The starting design is a 79-residue minibinder that lays its first strand and second helix against a bacterial acyltransferase, whose sequence here may cover just one domain.

Target: MFINASHEIGPIEHRAGKGINAPIRIEDGCWIGANVTIMPGVTIAKGCIIGAGTLVTEDTEENGIYVGIPARLIRKL

Starting design: SPMSLPINLAGKAEVELMFDGENITINFPKYSKNLSKKIKKRIEKRRKEWESLAKKLPKSMDGFIKIAEAMFNFADELQ

Computed backbone of the complex, before any changes:
Amino acid sequence: MFINASHEIGPIEHRAGKGINAPIRIEDGCWIGANVTIMPGVTIAKGCIIGAGTLVTEDTEENGIYVGIPARLIRKL
Amino acid sequence: SPMSLPINLAGKAEVELMFDGENITINFPKYSKNLSKKIKKRIEKRRKEWESLAKKLPKSMDGFIKIAEAMFNFADELQ
């Protein structure tokens, strides 16, 4: 069994880098505040809270609470 | 744009913590309808403490984060 449906392996998991054409991914259970800016290619991991006005420049950790410009992890739930 | 963070107090209340570059503001838009008088009294006491702390702390993201952490710690105490 391959968690391919979940991306344990495979070329699709490799991104050519984060650029203009890189998709933004927001996983389940996130709470995204108003006026949040997310850079191309960033994944917001599941269960995150992103405070309003935050600039997210890198992938987040699961269940993280992020605020600021650039985003700072202030707590894991 | 102002920075804003919603903080859930273990399902007992919602807090909105804001920083607009000059002031740290704390708002309680919602209390749970099933809130016991004892728990509500504890929350109101902490509200006064956090408001006092917001006046003393630097008007900065560092001050904002310290208050947020205090609120999260209280949420942990509630459950």

On the binder's strand, M3 rests against target G53, V67 and G68, S4 makes a backbone-to-backbone hydrogen bond with target A52, L5 meets target I65 and V67, and P6 lies against target W31 and I49. On the binder's helix, M61, F64 and I65 gather around target V67, while F72 leans on target I65 and R75. Binder D62 forms a salt bridge with target R72, and binder N73 and D76 engage target R75.

All structures and outcomes here are computed rather than measured, with each effect drawn from a comparison of predicted interfaces. Each step applies one or more swaps to the incumbent, the best design so far.

Step 1. Should I prioritize binder I65→D when choosing which designs to make?

Prediction: No, deprioritize it; modelled binding falls sharply. On the binder's second helix, I65 nestles against target V67, R72 and I74. With aspartate there, no reliable bound arrangement emerges. Although an acid could in principle pair with the arginine, the likely problem is a charge placed against valine and isoleucine, where it sheds water for little return. The starting design stays.

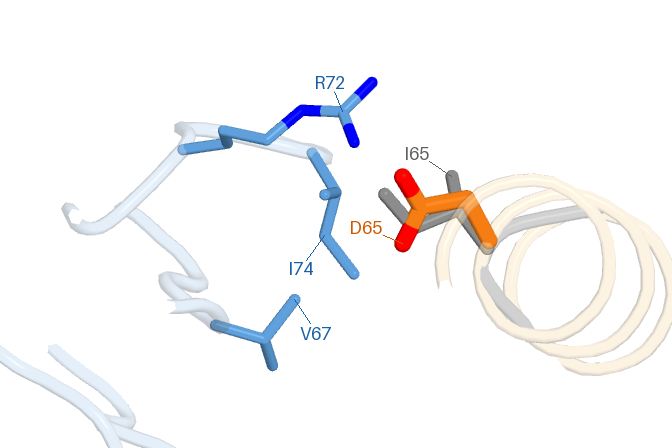
Binder I65→D is overlaid on the starting pose near target V67, R72 and I74, with the old side chain gray, the new one orange and target residues blue. Only one of the repeated predictions is pictured each time, with dashes for its possible hydrogen bonds; the text goes by what most predictions agree on, which may be fewer bonds.

Step 2. After S4→L, how well does this binder bind?

Prediction: Probably far less well than before. Binder S4 ties the first strand to the backbone of target A52, and the leucine variant cannot be placed with confidence. Leucine has the same backbone groups, so that hydrogen bond alone does not explain the loss. Perhaps the bulkier side chain disturbs how the strand lies. The swap is dropped.

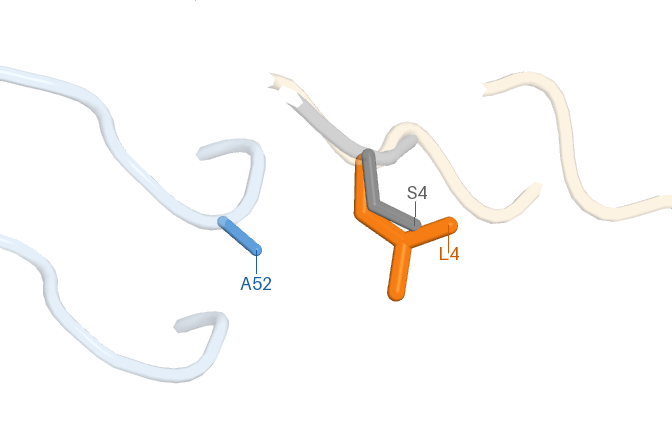
S4→L is overlaid on the starting pose beside target A52.

Step 3. What is your verdict on D62→T with D76→N: a help, a hindrance, or neither?

Prediction: A large hindrance to computed binding. These aspartates on the binder's second helix form salt bridges, D62 with target R72 and D76 with target R75. Threonine and asparagine can make hydrogen bonds but carry no charge, and the variant finds no convincing seat. Lost charge pairing is a plausible cause, though neither swap can be singled out. Both are discarded.

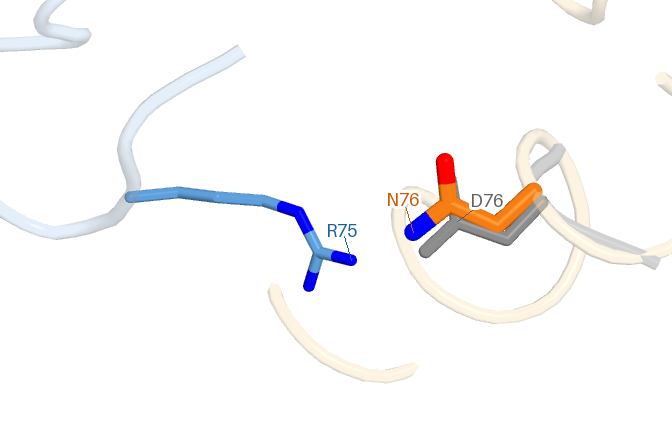
D76→N is overlaid on the starting pose beside target R75.

Step 4. Should I prioritize a binder carrying L5→H and D62→E?

Prediction: No; expected binding drops steeply. Binder L5 reaches from the strand to the nonpolar target I65 and V67, while binder D62 pairs with target R72. After the swaps, the binder's placement is uncertain. Histidine brings a polar ring to a greasy patch, and glutamate keeps the charge but extends it farther. The first looks more disruptive, but this pair cannot establish that. Neither is kept.

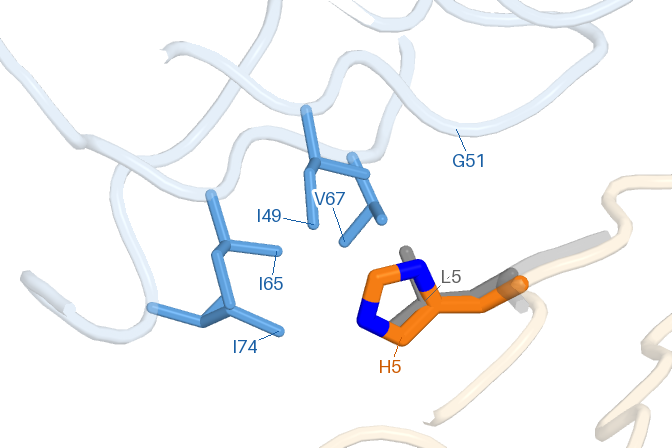
L5→H is overlaid on the starting pose among target I49, G51, I65, V67 and I74.

Step 5. After F72→L, how well does the binder hold its target?

Prediction: Probably better than before. From the second helix, binder F72 presses against target I65 and R75, and leucine keeps the same partners, so the contacts do not reveal the reason. A flexible, branched side chain may fit against the isoleucine and the arginine's hydrocarbon stem more comfortably than a rigid ring does. The L72 design becomes the incumbent.

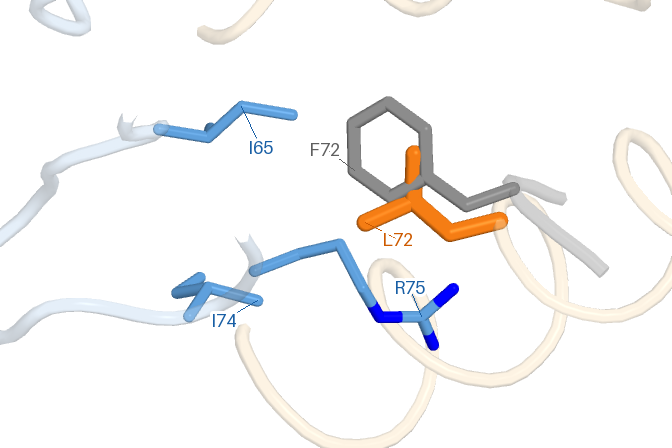
F72→L is shown with target I65, I74 and R75.

Step 6. Is D76→V a help, a hindrance, or neither for binding the target?

Prediction: A severe hindrance in the modelled complex. Binder D76, late in the second helix, offers its negative charge to target R75. Valine cannot form that salt bridge and is also a poor helix former, and no dependable complex results. Because this swap comes alone, it shows that the position matters, probably through its charge. D76 stays.

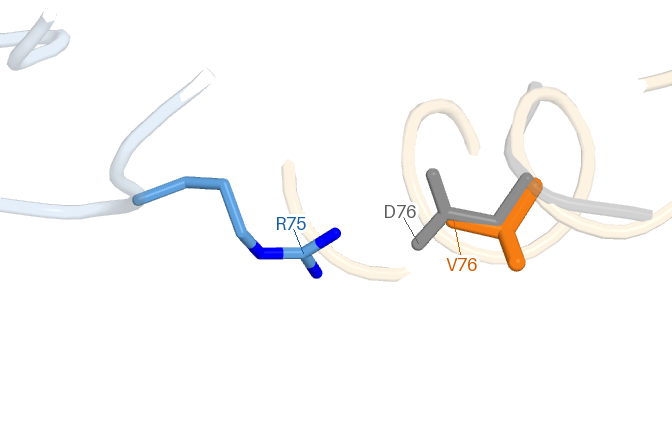
D76→V is overlaid on the incumbent's pose beside target R75.

Step 7. Does L72→V deserve priority among the binders to make?

Prediction: No; computed binding falls a long way. Binder L72 touches target I65 and R75, whereas the valine variant has no well-defined position on the target. Valine is still nonpolar, but it is shorter and branches next to the backbone, so it may fail to span the gap or may strain the helix. Leucine is retained.

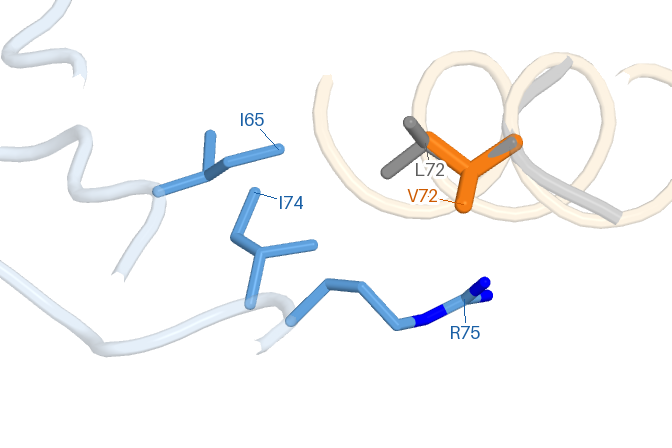
L72→V is overlaid on the incumbent's pose near target I65, I74 and R75.

Step 8. With M3→F in place, how well does this binder bind?

Prediction: Probably much better than before. On the binder's strand, M3 covers target G53, V67 and G68. Phenylalanine keeps those partners and reaches target I69 as well, while binder L5 picks up target G51. Glycines leave the backbone of the target's loops exposed, and a flat ring plausibly covers that surface better than a slender methionine. F3 joins L72 in the incumbent.

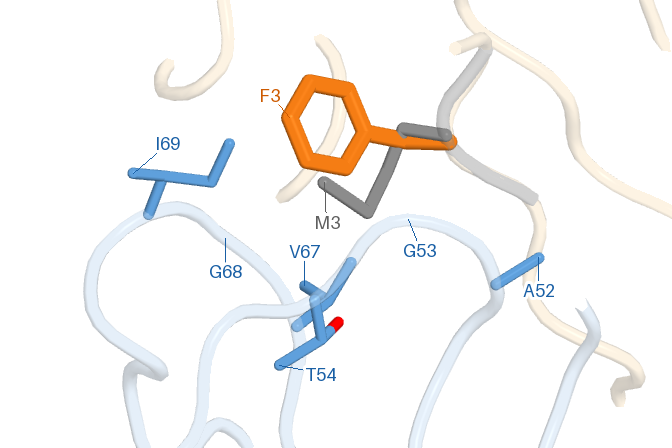
M3→F is shown with target A52, G53, T54, V67, G68 and I69.

Step 9. Could you give me your verdict on L5→F: help, hindrance, or neither?

Prediction: A major hindrance to expected binding. Binder L5 sits against target G51, I65 and V67, and with phenylalanine the binder no longer docks convincingly. Both side chains are hydrophobic, which points to shape: the space beside this part of the strand may be too tight for a ring. The incumbent keeps L5.

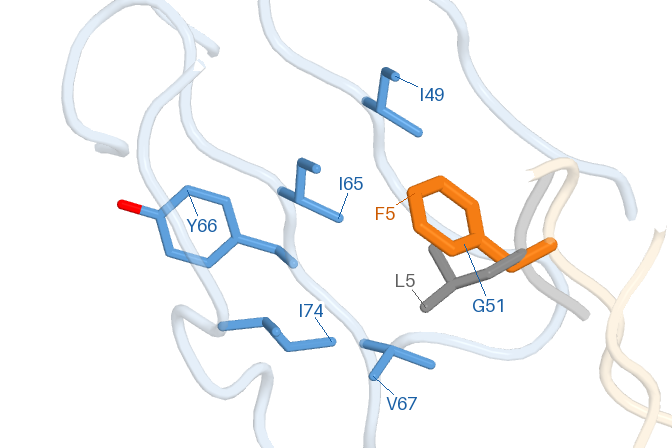
L5→F is overlaid on the incumbent's pose among target I49, G51, I65, Y66, V67 and I74.

Step 10. Should I move S1→T with F3→M up the queue for making?

Prediction: No, move it down; modelled binding is much weaker. In the binder's opening loop, threonine touches target N35 just as serine does. Methionine at binder position 3 holds on to target G53, V67 and G68 but gives up I69, and binder L5 loses target G51. This undoes the gains of step 8, making the missing ring the likely cause, though a contribution from threonine is not excluded. Neither swap is adopted.

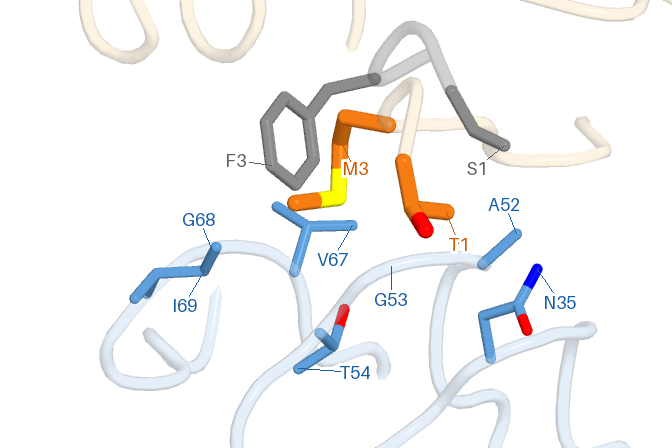
S1→T and F3→M are shown with target residues including N35, G53, V67, G68 and I69.

Step 11. After S4→L and M61→R together, how well does the binder bind?

Prediction: Probably much less well. In the incumbent, S4 hydrogen bonds to the backbone of target A52, and M61, on the second helix, touches target V67. The variant yields no trustworthy arrangement to compare. S4→L is damaging by itself in step 2 and could account for this result too, so little can be concluded about arginine. The incumbent stands.

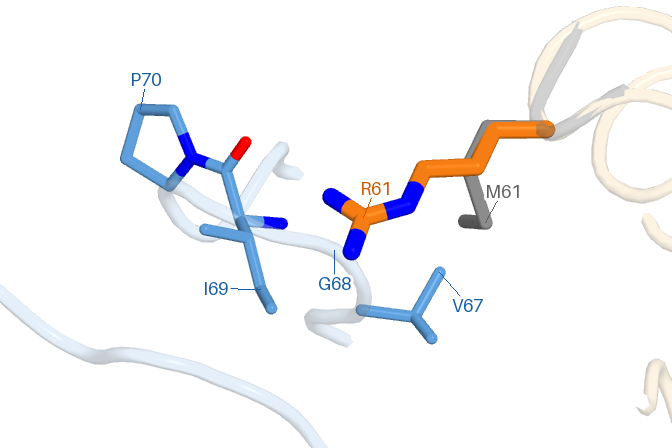
M61→R is overlaid on the incumbent's pose near target V67, G68, I69 and P70.

Step 12. Would you call L72→A a help, a hindrance, or neither?

Prediction: A hindrance, with a large computed loss of binding. Binder L72 extends to target I65 and R75, and trimming it to a methyl group leaves the docking unresolved. Alanine suits helices well, so insufficient reach is the simplest explanation covering both this result and the valine one. L72 remains.

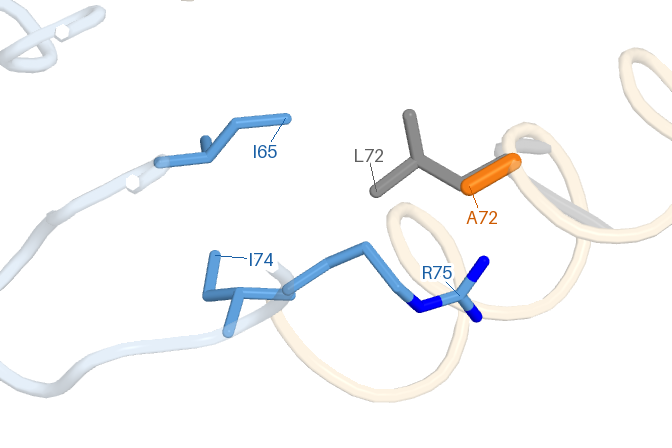
L72→A is overlaid on the incumbent's pose near target I65, I74 and R75.

Step 13. Should I prioritize M61→D when picking binders?

Prediction: No, deprioritize it; expected binding plunges. Binder M61 lies against target V67, and the aspartate variant settles into no clear binding mode. A short, charged side chain is probably costly to bury beside that valine and the backbone carbonyls of the adjoining target loop. The swap is set aside.

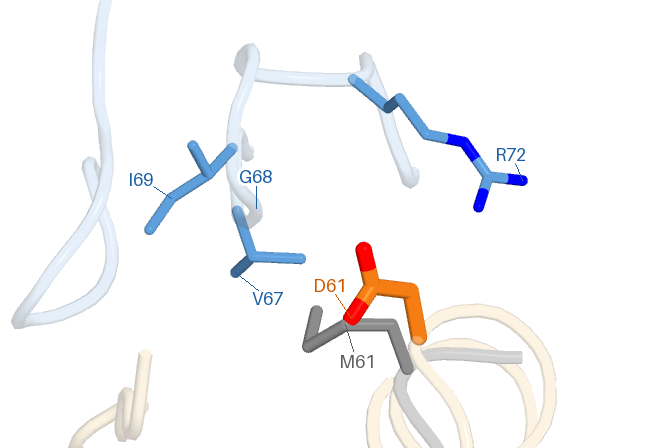
M61→D is shown with target V67, G68, I69 and R72.

Step 14. After F3→Y and I65→E on the binder, how well does it bind?

Prediction: Probably far less well than before. Binder F3 covers target G53, V67, G68 and I69, and binder I65 meets target V67, R72 and I74. With both changed, the complex is too uncertain to interpret. Glutamate puts an acid where aspartate fares badly in step 1, which may be explanation enough. The effect of tyrosine's added hydroxyl cannot be separated out. Neither swap goes forward.

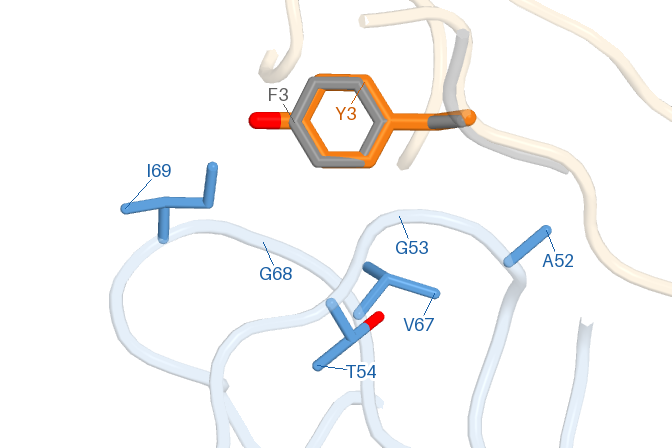
F3→Y is shown with target residues including G53, V67, G68 and I69.

Step 15. What is your verdict on M61→Q with N73→D: a help, a hindrance, or neither?

Prediction: A help to modelled binding. At binder position 61, glutamine trades methionine's contact with target V67 for one with G68, and hydrogen bonds to the backbone of target I69 and P70. Its neutral amide can donate hydrogen bonds, as a charged aspartate cannot. Farther along the helix, binder D73 turns asparagine's hydrogen bond with target R75 into a salt bridge.

Meanwhile, binder S1, L5 and P6 lose touch with target N35, G51 and I49, respectively. The polar gains apparently outweigh these losses, although the credit cannot be divided between the swaps. Both enter the incumbent.

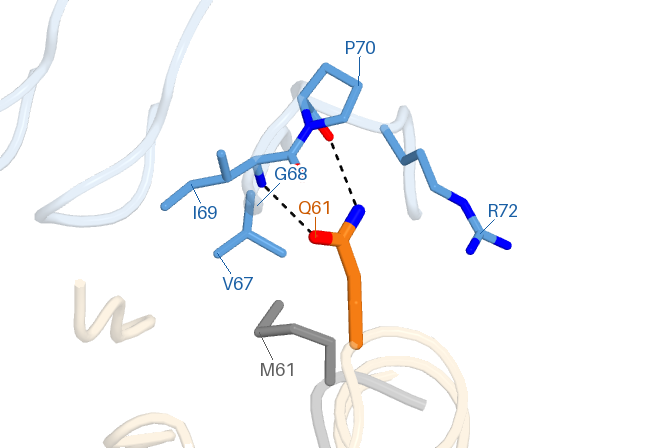
M61→Q is shown with target V67, G68, I69, P70 and R72.

Step 16. Is P2→E a swap to prioritize?

Prediction: No particular reason; computed binding is about the same. Binder P2, in the loop before the strand, only grazes target A52 and G53. Glutamate brushes the same residues and target I69, also lightly. So marginal a position probably has little to gain or lose, and the incumbent keeps its proline.

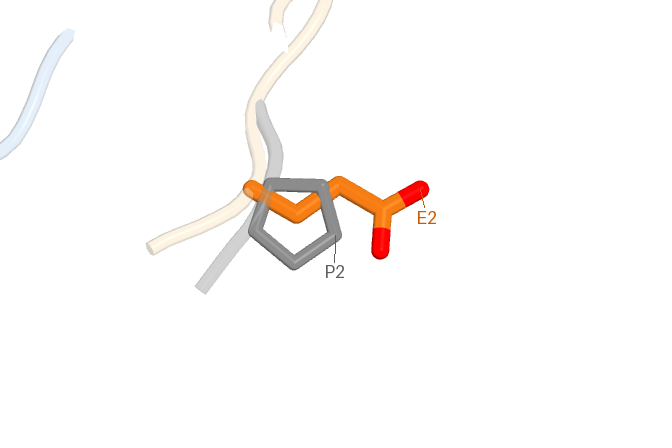
P2→E is shown with no target residue close enough to be drawn.

Step 17. After K55→E and D76→E, how well does this binder bind?

Prediction: Probably about as well as before. Binder position 55, on the first helix, makes no lasting contact with the target as either lysine or glutamate. At binder position 76, glutamate preserves the salt bridge to target R75. Set beside step 6, this suggests that charge matters more there than exact length. The incumbent is unchanged.

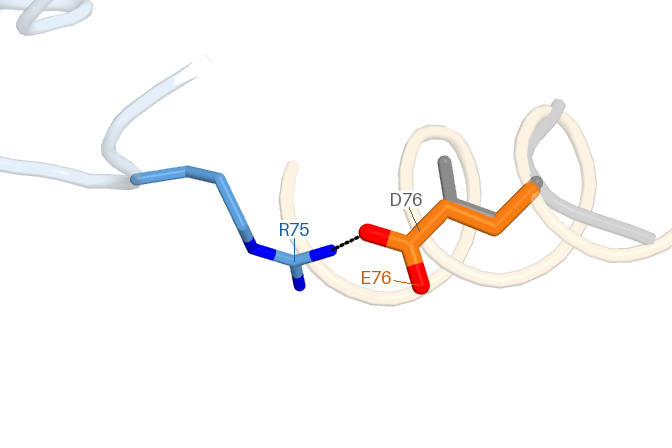
D76→E is shown with target R75.

The best design overall comes from step 15 and carries M3→F, M61→Q, F72→L and N73→D. It is predicted to bind far better than the start, through a confidently modelled interface.

Final design: SPFSLPINLAGKAEVELMFDGENITINFPKYSKNLSKKIKKRIEKRRKEWESLAKKLPKSQDGFIKIAEAMLDFADELQ

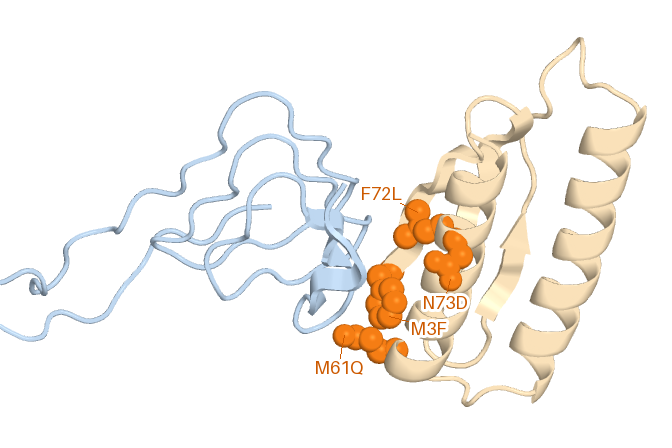
The whole final complex has the target in pale blue and the binder in pale orange, with side chains that differ from the start as orange spheres.

Against this target, the predictions favor a closely fitted nonpolar center flanked by polar partners. On the binder's strand, that means phenylalanine at position 3 over the target's loop glycines, serine at 4 with its backbone bonded to target A52, and leucine at 5 against target I65 and V67. Binder P6 on target W31, F64 on target V67 and E69, with a backbone hydrogen bond to target R75, also belong to the final interface, but their preferences are untested.

On the binder's helix, the predictions favor isoleucine at 65 against target R72 and I74, leucine at 72, and an acid at 76 facing target R75. Glutamine at 61 and aspartate at 73 are favored as a pair. Binder D62 keeps its salt bridge to target R72, though no swap tests it alone, and binder positions 2 and 55 appear tolerant.

The predictions disfavor aspartate at binder positions 61 and 65, leucine at 4, phenylalanine at 5, a return to methionine at 3, side chains shorter than leucine at 72, and loss of the acid at 76. Size apparently has to be matched site by site, since the same aromatic ring that improves modelled binding at position 3 does worse than leucine at 5 and 72.